Engineer: The target is a DUF3509 domain-containing protein from Pseudomonadaceae, possibly just one domain of it. The site is mostly helical, with a few loop residues, and the binder is an antibody Fv.

Target: MTLTPDDIARLFELYLPDHACGVTRQEDGAFTLQFTHRSRHDVLTVPGLAASQLASAGLIKRLSLGLAEEFAAAARSHLAFRLA

Starting design: VH: QVQLVQSGAEVKKPGASVKVSCKASGYTFTDYSMHWVRQAPGQGLEWIGYINNKLNLIYYNQKFKNRVTMTRDTSTSTAYMELSRLRSEDTAVYYCARSDLGLSRGSDGLDIWGQGTTLTVSS VL: DIQMTQSPSSLSASVGDRVTITCKASQSLSYSGKNFLNWYQQKPGKAPKLLIYAASTLQSGVPSRFSGSGSGTDFTLTISPVQAEDFATYYCQQSYDDQSTFGAGTKLELK

Predicted structure:
């Protein structure tokens, strides 16, 4: 069972539907993820992910949970800053 | 009404194959994965594998990897499980069950189950 | 594979009792504050029914006398008070790994 970069991107988009996901392979064999918010267009780039960290749907689901928390925390901090 | 309806009971001889169908209705089939779980008489639940209905990604229990094939047809909202080289130990009730693919509900639970398909493998 | 150890294998109770069933995983089922542990009820001749997901979240339509607790490796299903319709077999299941596994089951019998 081997996920292609397209499989990986589609899984991230399944779990994080507000973001488009680009997956590119680095020269050292690691992966770079790029998340673009579909309406705000802000970009988050996650470089240097080993292939083993992206090897299964379960790993990607859990990583997506962590990313969703980071996205939510950043949004809350931005809102709190604006209200201050 | 959300439901999973499975094909009928099967009687097979050792060495044969069986293909069980699971037709989904009442929900968006590609928003879910389909799991297959079996239960031998008097025994507990044994997970066989799942298929991501949207992306056609499949995970098998290693115990069955060389004998089981899972497929789905999104146009008919139907999942299939084929088990080959049958043995008497494969006698069991086979269930399909769905789980949500999204993070929004937070549920990986198997919230809807088919009625089960009884397979008897005997000489 | 993540092994799921369920105890006890069977127990007897009377209507009105408080019953506790435990499930232990061979590794943590927690990630980012979520516990990937589900509980099911099964009556003879019927498909299993989801009771609790994410360790402690009650499935829609399930009575509040069922509750789940625990995190990491140790999880508990509590039934209080036990009703006549609760005599059944209960299974835990980890959904943390792509290779999902069930506990061996706990049969709750009328004393």
């Amino acid at each position: 069972m081997t996920l292609t970069p397209d499989d990986i991107a589609r899984l991230f988009e399944l779990y994080l539907p507000d973001h488009a996901c680009g997956v590119t392979r680095q020269e050292d064999g690691a992966f770079t993820l790029q998340f673009t918010h579909r309406s705000r267009h802000d970009v988050l780039t996650v470089p240097g992910l080993a292939a083993s960290q992206l090897a299964s749907a379960g790993l990607i689901k859990r990583l997506s949970l962590g990313l969703a928390e980071e996205f939510a925390a950043a949004a809350r901090s931005h809102l709190a800053f604006r209200l201050a | 009404q959300v439901q999973l309806v499975q094909s009928g009971a099967e009687v097979k001889k050792p060495g044969a194959s069986v293909k069980v169908s699971c037709k989904a209705s009442g929900y968006t089939f590609t928003d879910y994965s389909m799991h297959w779980v079996r239960q031998a008489p008097g025994q507990g639940l044994e997970w066989i594998g799942y298929i991501n209905n949207k992306l056609n990604l499949i995970y098998y229990n290693q115990k069955f990897k060389n004998r089981v094939t899972m497929t789905r047809d999104t146009s008919t909202s139907t999942a299939y499980m084929e088990l080959s080289r049958l043995r008497s130990e494969d006698t069991a009730v086979y269930y399909c069950a769905r789980s949500d693919l999204g993070l929004s509900r937070g549920s990986d639970g198997l919230d809807i189950w088919g009625q089960g398909t009884t397979l008897t493998v005997s000489s | 594979d993540i092994q799921m150890t369920q105890s006890p294998s069977s127990l007897s109770a009377s209507v009105g009792d408080r019953v506790t069933i435990t499930c232990k995983a061979s590794q943590s089922l927690s990630y980012s504050g979520k516990n990937f542990l589900n509980w099911y009820q099964q009556k003879p001749g019927k498909a299993p029914k989801l009771l609790i997901y994410a360790a402690s979240t009650l499935q829609s339509g399930v009575p509040s006398r069922f509750s789940g607790s625990g995190s990491g490796t140790d999880f508990t299903l509590t039934i209080s008070p036990v009703q006549a319709e609760d005599f059944a077999t209960y299974y835990c299941q980890q959904s943390y790994d792509d290779q999902s596994t069930f506990g061996a089951g706990t049969k709750l019998e009328l004393k």

How do they meet?

Analyst: All structures and binding effects here are computed, with no experiment behind them. Numbering is sequential along each chain, not an antibody scheme, and residues without VH or VL are the target's.

VH L55, VH L57 and VH L101 cover L3, R10, L11 and L14. VH L103 sits against Y15, K61, S64 and L65, while VH D108 forms a salt bridge with K61. VL aromatics gather around R62.

Engineer: Each variant builds on the best design so far, and only improvements carry forward. What does VH I58V + VH L103V do?

Analyst: It is strongly disfavored by the calculation. VH I58 only grazed M1, whereas VH L103 in CDR-H3 was well packed, so shortening the latter is the likelier cause. No reliable pose emerges to confirm that.

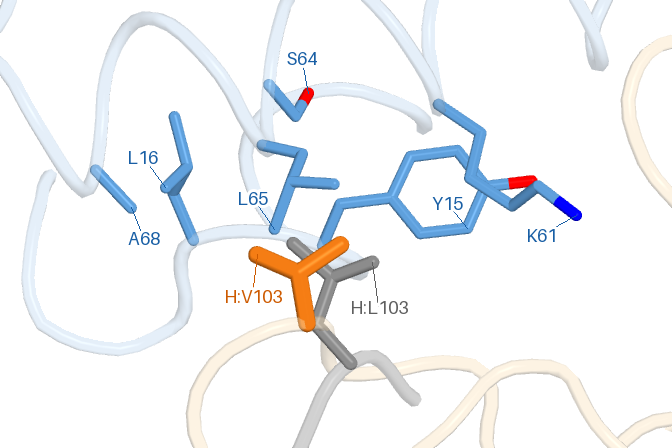
VH L103V near Y15, K61 and L65, with the old side chain gray, the new one orange and target residues blue. Throughout, dashed lines are the polar contacts of just the one model drawn; the text goes by what most predictions agree on, which may be fewer bonds.

Engineer: And VH L103I + VL S32R?

Analyst: Predicted binding is about the same. Isoleucine keeps leucine's packing partners. In CDR-L1, VL R32 turns glancing contacts into packing on G66 and a salt bridge with E69, without net benefit.

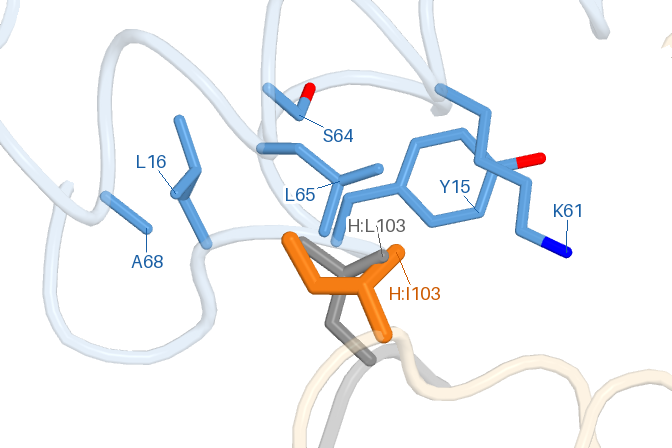
VH L103I beside target Y15, K61, S64 and L65.

Engineer: What about VH L57D + VH D108I + VL D98N?

Analyst: Much less likely to bind, by the model, which cannot place it confidently. It puts charge where leucine met L3 and L11, removes the acid paired with K61, and alters the hydrogen-bond partner of S56 and G58. Any of these could hurt.

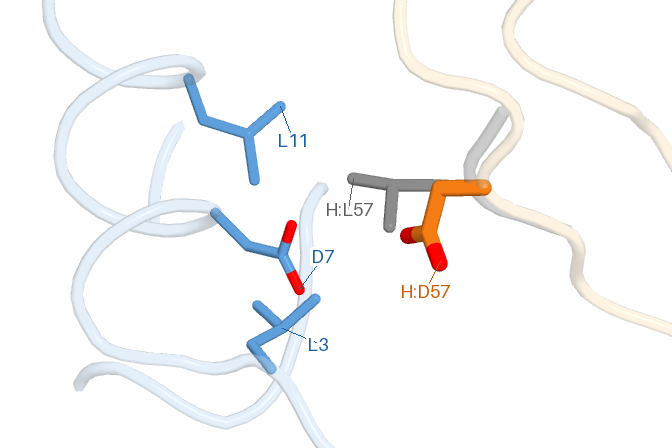
VH L57D, laid onto the earlier pose, near target L3, D7 and L11.

Engineer: How does VH N52H + VH L103I + VL Q99E fare?

Analyst: It is predicted to bind more weakly. VH H52 brushes L11 and L14 as asparagine did, plus Y15 and A57. VH I103 keeps the same partners, and VL 99 has no steady contact either way. The contacts don't explain the loss.

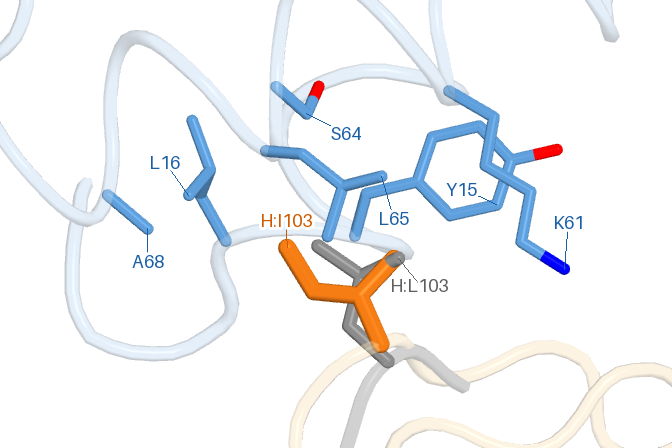
VH L103I among target Y15, L16, K61 and L65.

Engineer: And VH L57I + VH L103I + VL K34Y?

Analyst: The calculation favors it, and it becomes the best design so far. VH I57 adds M1 to L3 and L11, VH I103 holds its contacts, and VL Y34 meets L65 as lysine did. An aromatic ring may suit that leucine better than a charged side chain, but the credit can't be divided here.

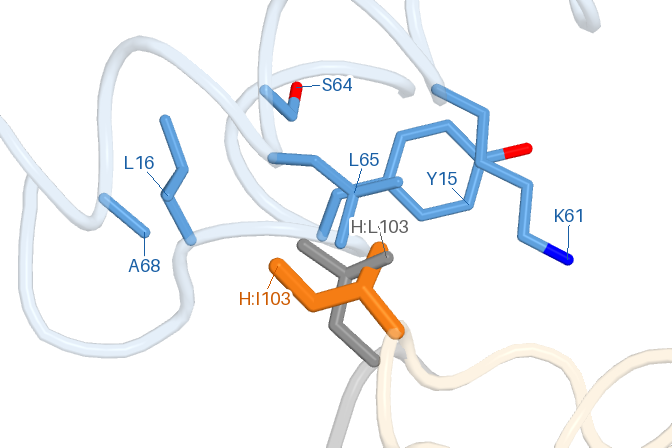
VH L103I facing target Y15, S64 and L65.

Engineer: What does VH I58T do alone?

Analyst: Predicted binding is essentially unchanged. Either side chain only skims M1, which suggests this CDR-H2 position contributes little.

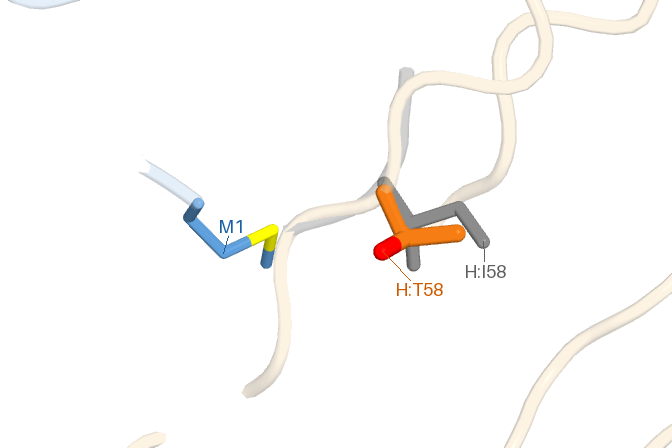
VH I58T near target M1.

Engineer: And VH L55A?

Analyst: Binding is predicted to be far weaker. This CDR-H2 leucine lay against R10 and L11, while alanine scarcely reaches D7 and R10. New contacts elsewhere apparently cannot replace that nonpolar packing.

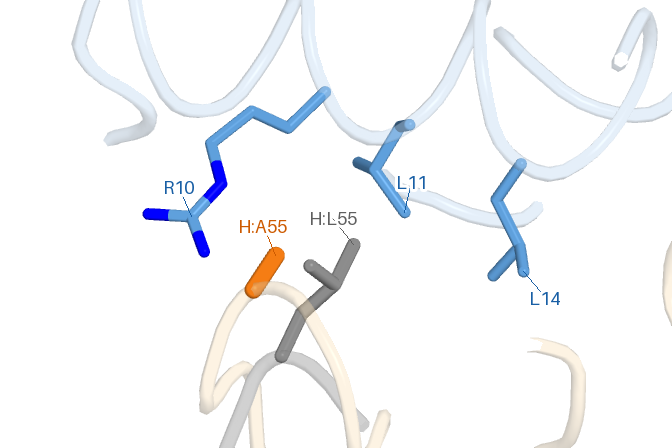
VH L55A beside target R10, L11 and L14.

Engineer: What happens with VH I57W + VH I58Y + VH Y59N?

Analyst: It is heavily disfavored by the calculation, with no dependable pose. Tryptophan may be too large where isoleucine fitted M1, L3 and L11, and asparagine may miss the hydrogen bond from VH Y59 to the A57 backbone. The added bulk at VH 58 can't be judged separately.

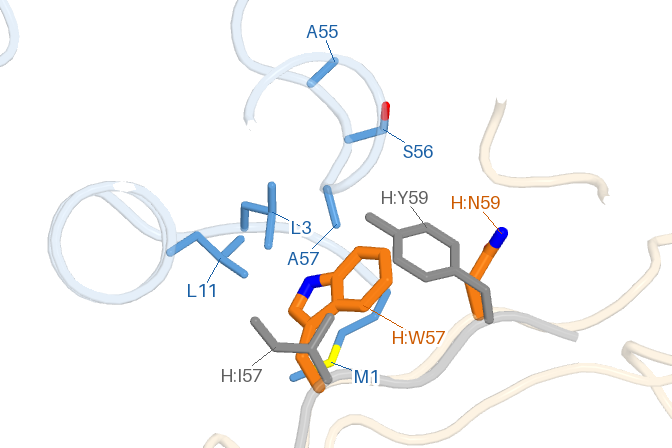
VH I57W + VH Y59N near target M1, L3, L11 and A57.

Engineer: How about VH L55E?

Analyst: By the model, it is far less likely to bind. Glutamate still lies against R10, but forms no salt bridge and loses L11. Together with alanine, this suggests the position needs a sizeable hydrophobic side chain, despite the nearby positive charge.

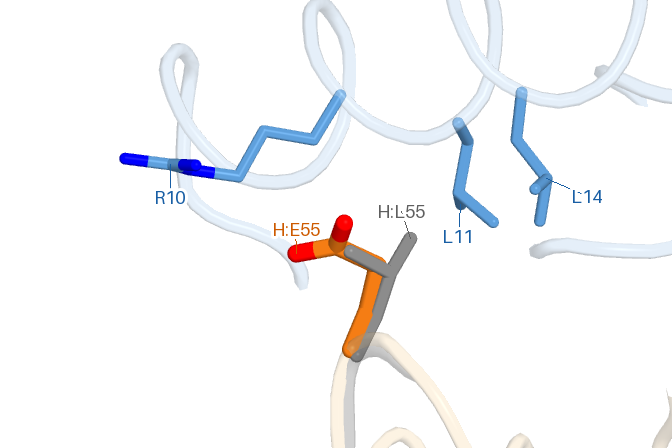
VH L55E with target R10, L11 and L14.

Engineer: And VH Y50K + VH Y59L + VL Y31W?

Analyst: Predicted binding is much weaker, and the antibody docks differently. Both VH positions lose touch with A57, and VL 31 leaves R62 for A75, R76 and L79. Those new contacts reflect a displaced binder, with no single substitution clearly responsible.

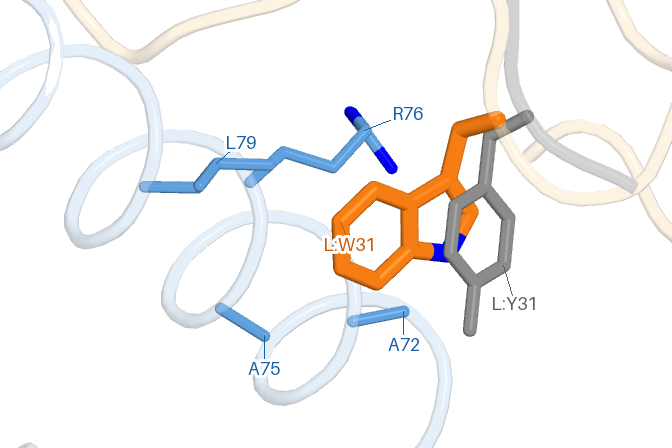
VL Y31W near target A75, R76 and L79, with the earlier binder laid onto the variant's pose.

Engineer: What about VH I103Y?

Analyst: The calculation disfavors it. Isoleucine touched Y15, K61, S64 and L65, but tyrosine keeps only L65, and VH L101 loses L14. The ring probably fits this pocket poorly.

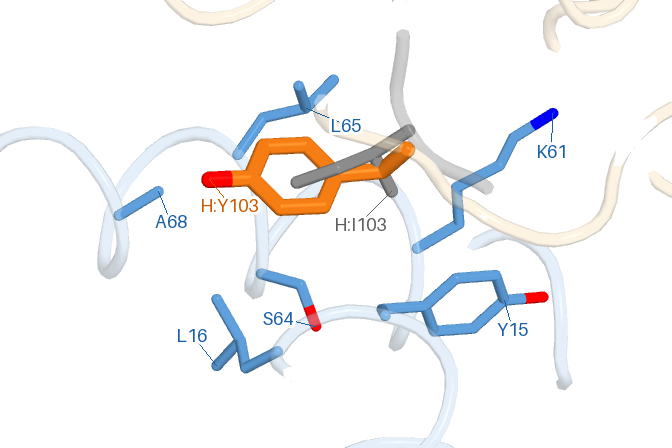
VH I103Y among target Y15, K61, S64 and L65.

Engineer: And VH G102R + VH S107N?

Analyst: This variant is predicted to bind more tightly, so both substitutions carry forward. Arginine rests on P17 where glycine had no steady contact, while VH 107 still has none. VH I103 gains a backbone-to-backbone hydrogen bond with Y15, and VH K54 and VH L55 reach L14. Replacing glycine may steady CDR-H3, though either substitution could contribute.

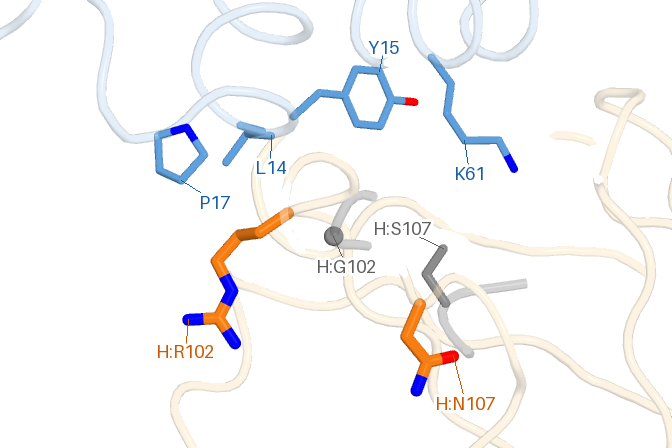
VH G102R + VH S107N near target L14, Y15, P17 and K61.

Engineer: What does VH D108G + VL S32G + VL D98S do?

Analyst: The model finds it much less likely to bind and settles on no clear pose. VL S32 only brushed G66, so removing the acids that engaged K61, S56 and G58 seems the likelier problem.

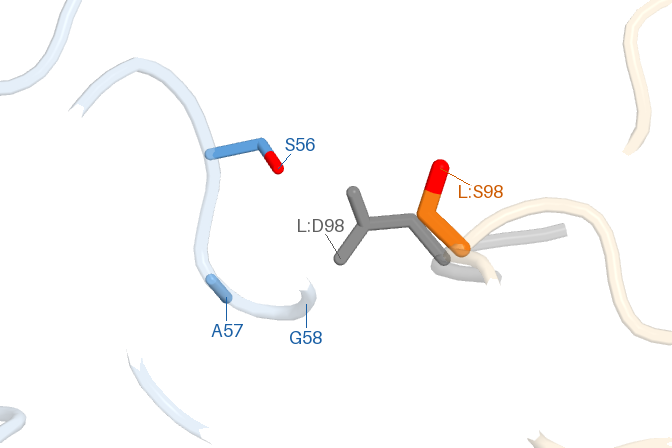
VL D98S, laid onto the earlier pose, near target S56, A57 and G58.

Engineer: And VL S32R by itself?

Analyst: It makes no real difference to predicted binding. Arginine packs against G66, which serine grazed, and this time pairs with E70. An exposed salt bridge may barely repay the cost of shedding water. Serine stays.

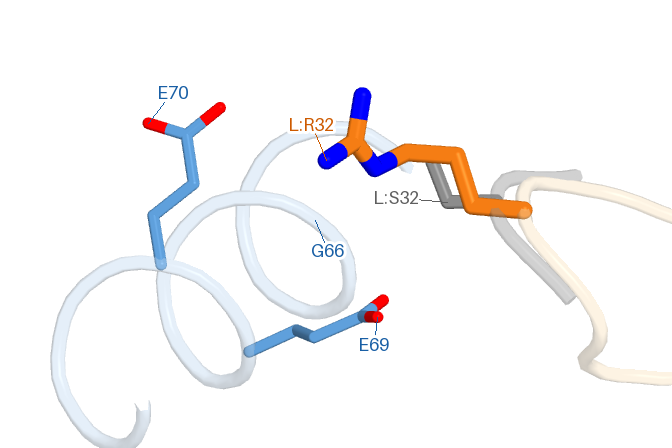
VL S32R beside target G66, E69 and E70.

Engineer: How about VH R102L + VH S104T + VH L110M?

Analyst: Weaker binding is predicted. Leucine keeps the P17 contact, and VH 110 has no steady partner before or after. VH T104 loses serine's hydrogen bonds to the Y15 backbone, and VH I103 loses its own, suggesting the loop sits less well.

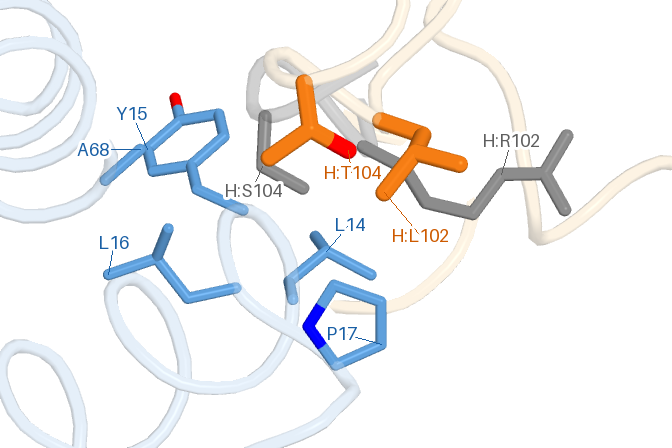
VH R102L + VH S104T near target Y15, L16 and P17.

Engineer: What about the reversion VH I57L?

Analyst: The calculation rates it about equal, so isoleucine stays. In this design isoleucine meets L11, while leucine meets L3 and L11. Either seems adequate.

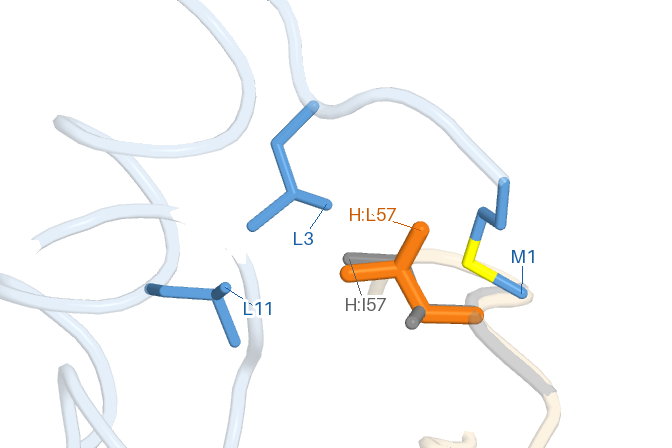
VH I57L beside target M1, L3 and L11.

Engineer: And the reversion VH I103L?

Analyst: That is disfavored by the calculation. Leucine still touches Y15, K61 and L65, but VH 103 and VH S104 lose their hydrogen bonds to Y15, and VH R102 leaves P17. Isoleucine's branching next to the backbone may help shape this version of the loop.

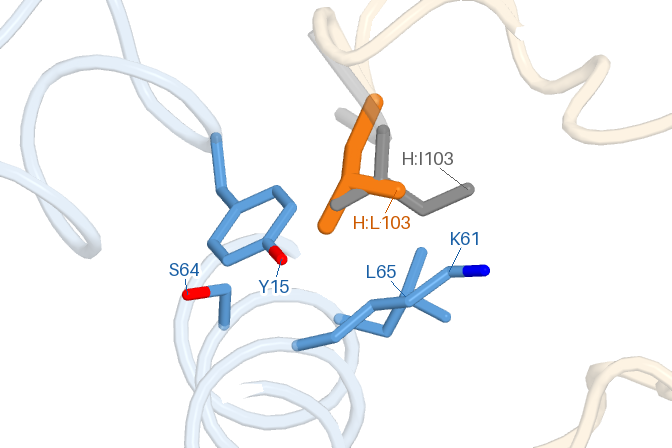
VH I103L with target Y15, K61, S64 and L65.

Engineer: What does VH N52I do?

Analyst: It is more likely to bind, by the model, and is kept. Asparagine lightly touched L11 and L14, and isoleucine also grazes Y15 and A57. Nearby, VH Y59 gains packing on S56, VH L101 on Y15 and VH I103 on L16, although VH I103 loses K61 and VH S104 loses its Y15 hydrogen bonds. An aliphatic residue may help its neighbors settle onto this nonpolar patch.

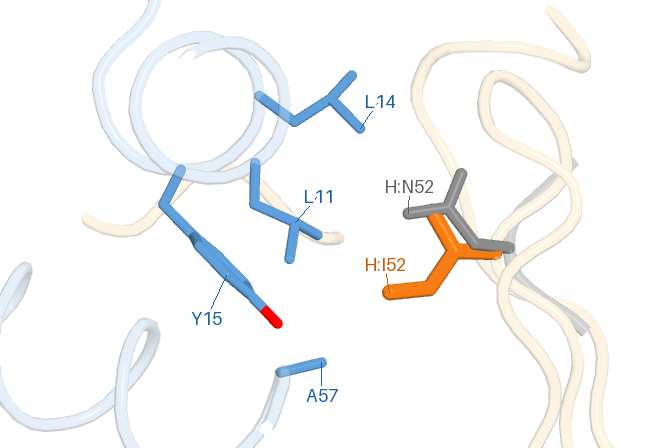
VH N52I near target L11, L14, Y15 and A57.

Engineer: Which design is best overall?

Analyst: That one, which the calculation strongly favors over the start. It carries VH N52I + VH L57I + VH G102R + VH L103I + VH S107N + VL K34Y.

Final design: VH: QVQLVQSGAEVKKPGASVKVSCKASGYTFTDYSMHWVRQAPGQGLEWIGYIINKLNIIYYNQKFKNRVTMTRDTSTSTAYMELSRLRSEDTAVYYCARSDLRISRGNDGLDIWGQGTTLTVSS VL: DIQMTQSPSSLSASVGDRVTITCKASQSLSYSGYNFLNWYQQKPGKAPKLLIYAASTLQSGVPSRFSGSGSGTDFTLTISPVQAEDFATYYCQQSYDDQSTFGAGTKLELK

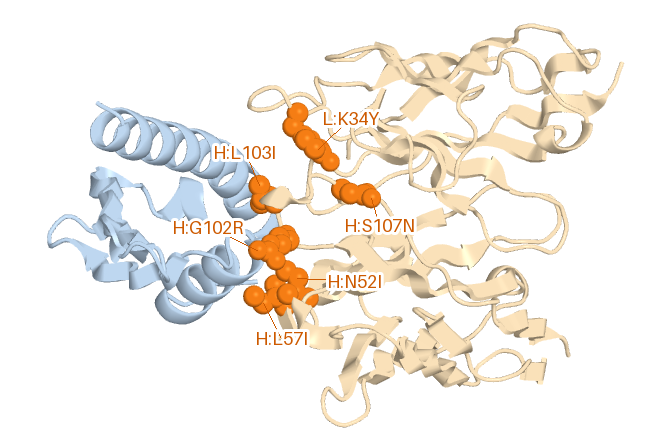
The final complex, with the target pale blue, the binder pale orange and side chains that differ from the start as orange spheres.

Engineer: So what does this target want from a binder?

Analyst: The predictions favor medium-sized aliphatic side chains over the surface formed by L3, L11, L14, Y15 and L65: leucine at VH 55, isoleucine at VH 52 and VH 103, and either at VH 57. VH L101 also covers this surface, while CDR-H3 hydrogen-bonds to the Y15 backbone and reaches P17 through VH R102.

The favored designs keep aromatics at VL 31, VL 34, VL 36 and VL 96 around R62 and L65. They also keep VH Y59 on A57, VH D108 paired with K61, and VL D98 bonded to S56 and G58, though none of these is changed in isolation.

The predictions argue against a small or acidic residue at VH 55, a bulky ring at VH 103, and stripping several polar anchors together. An extra salt bridge from VL 32 brings no predicted gain.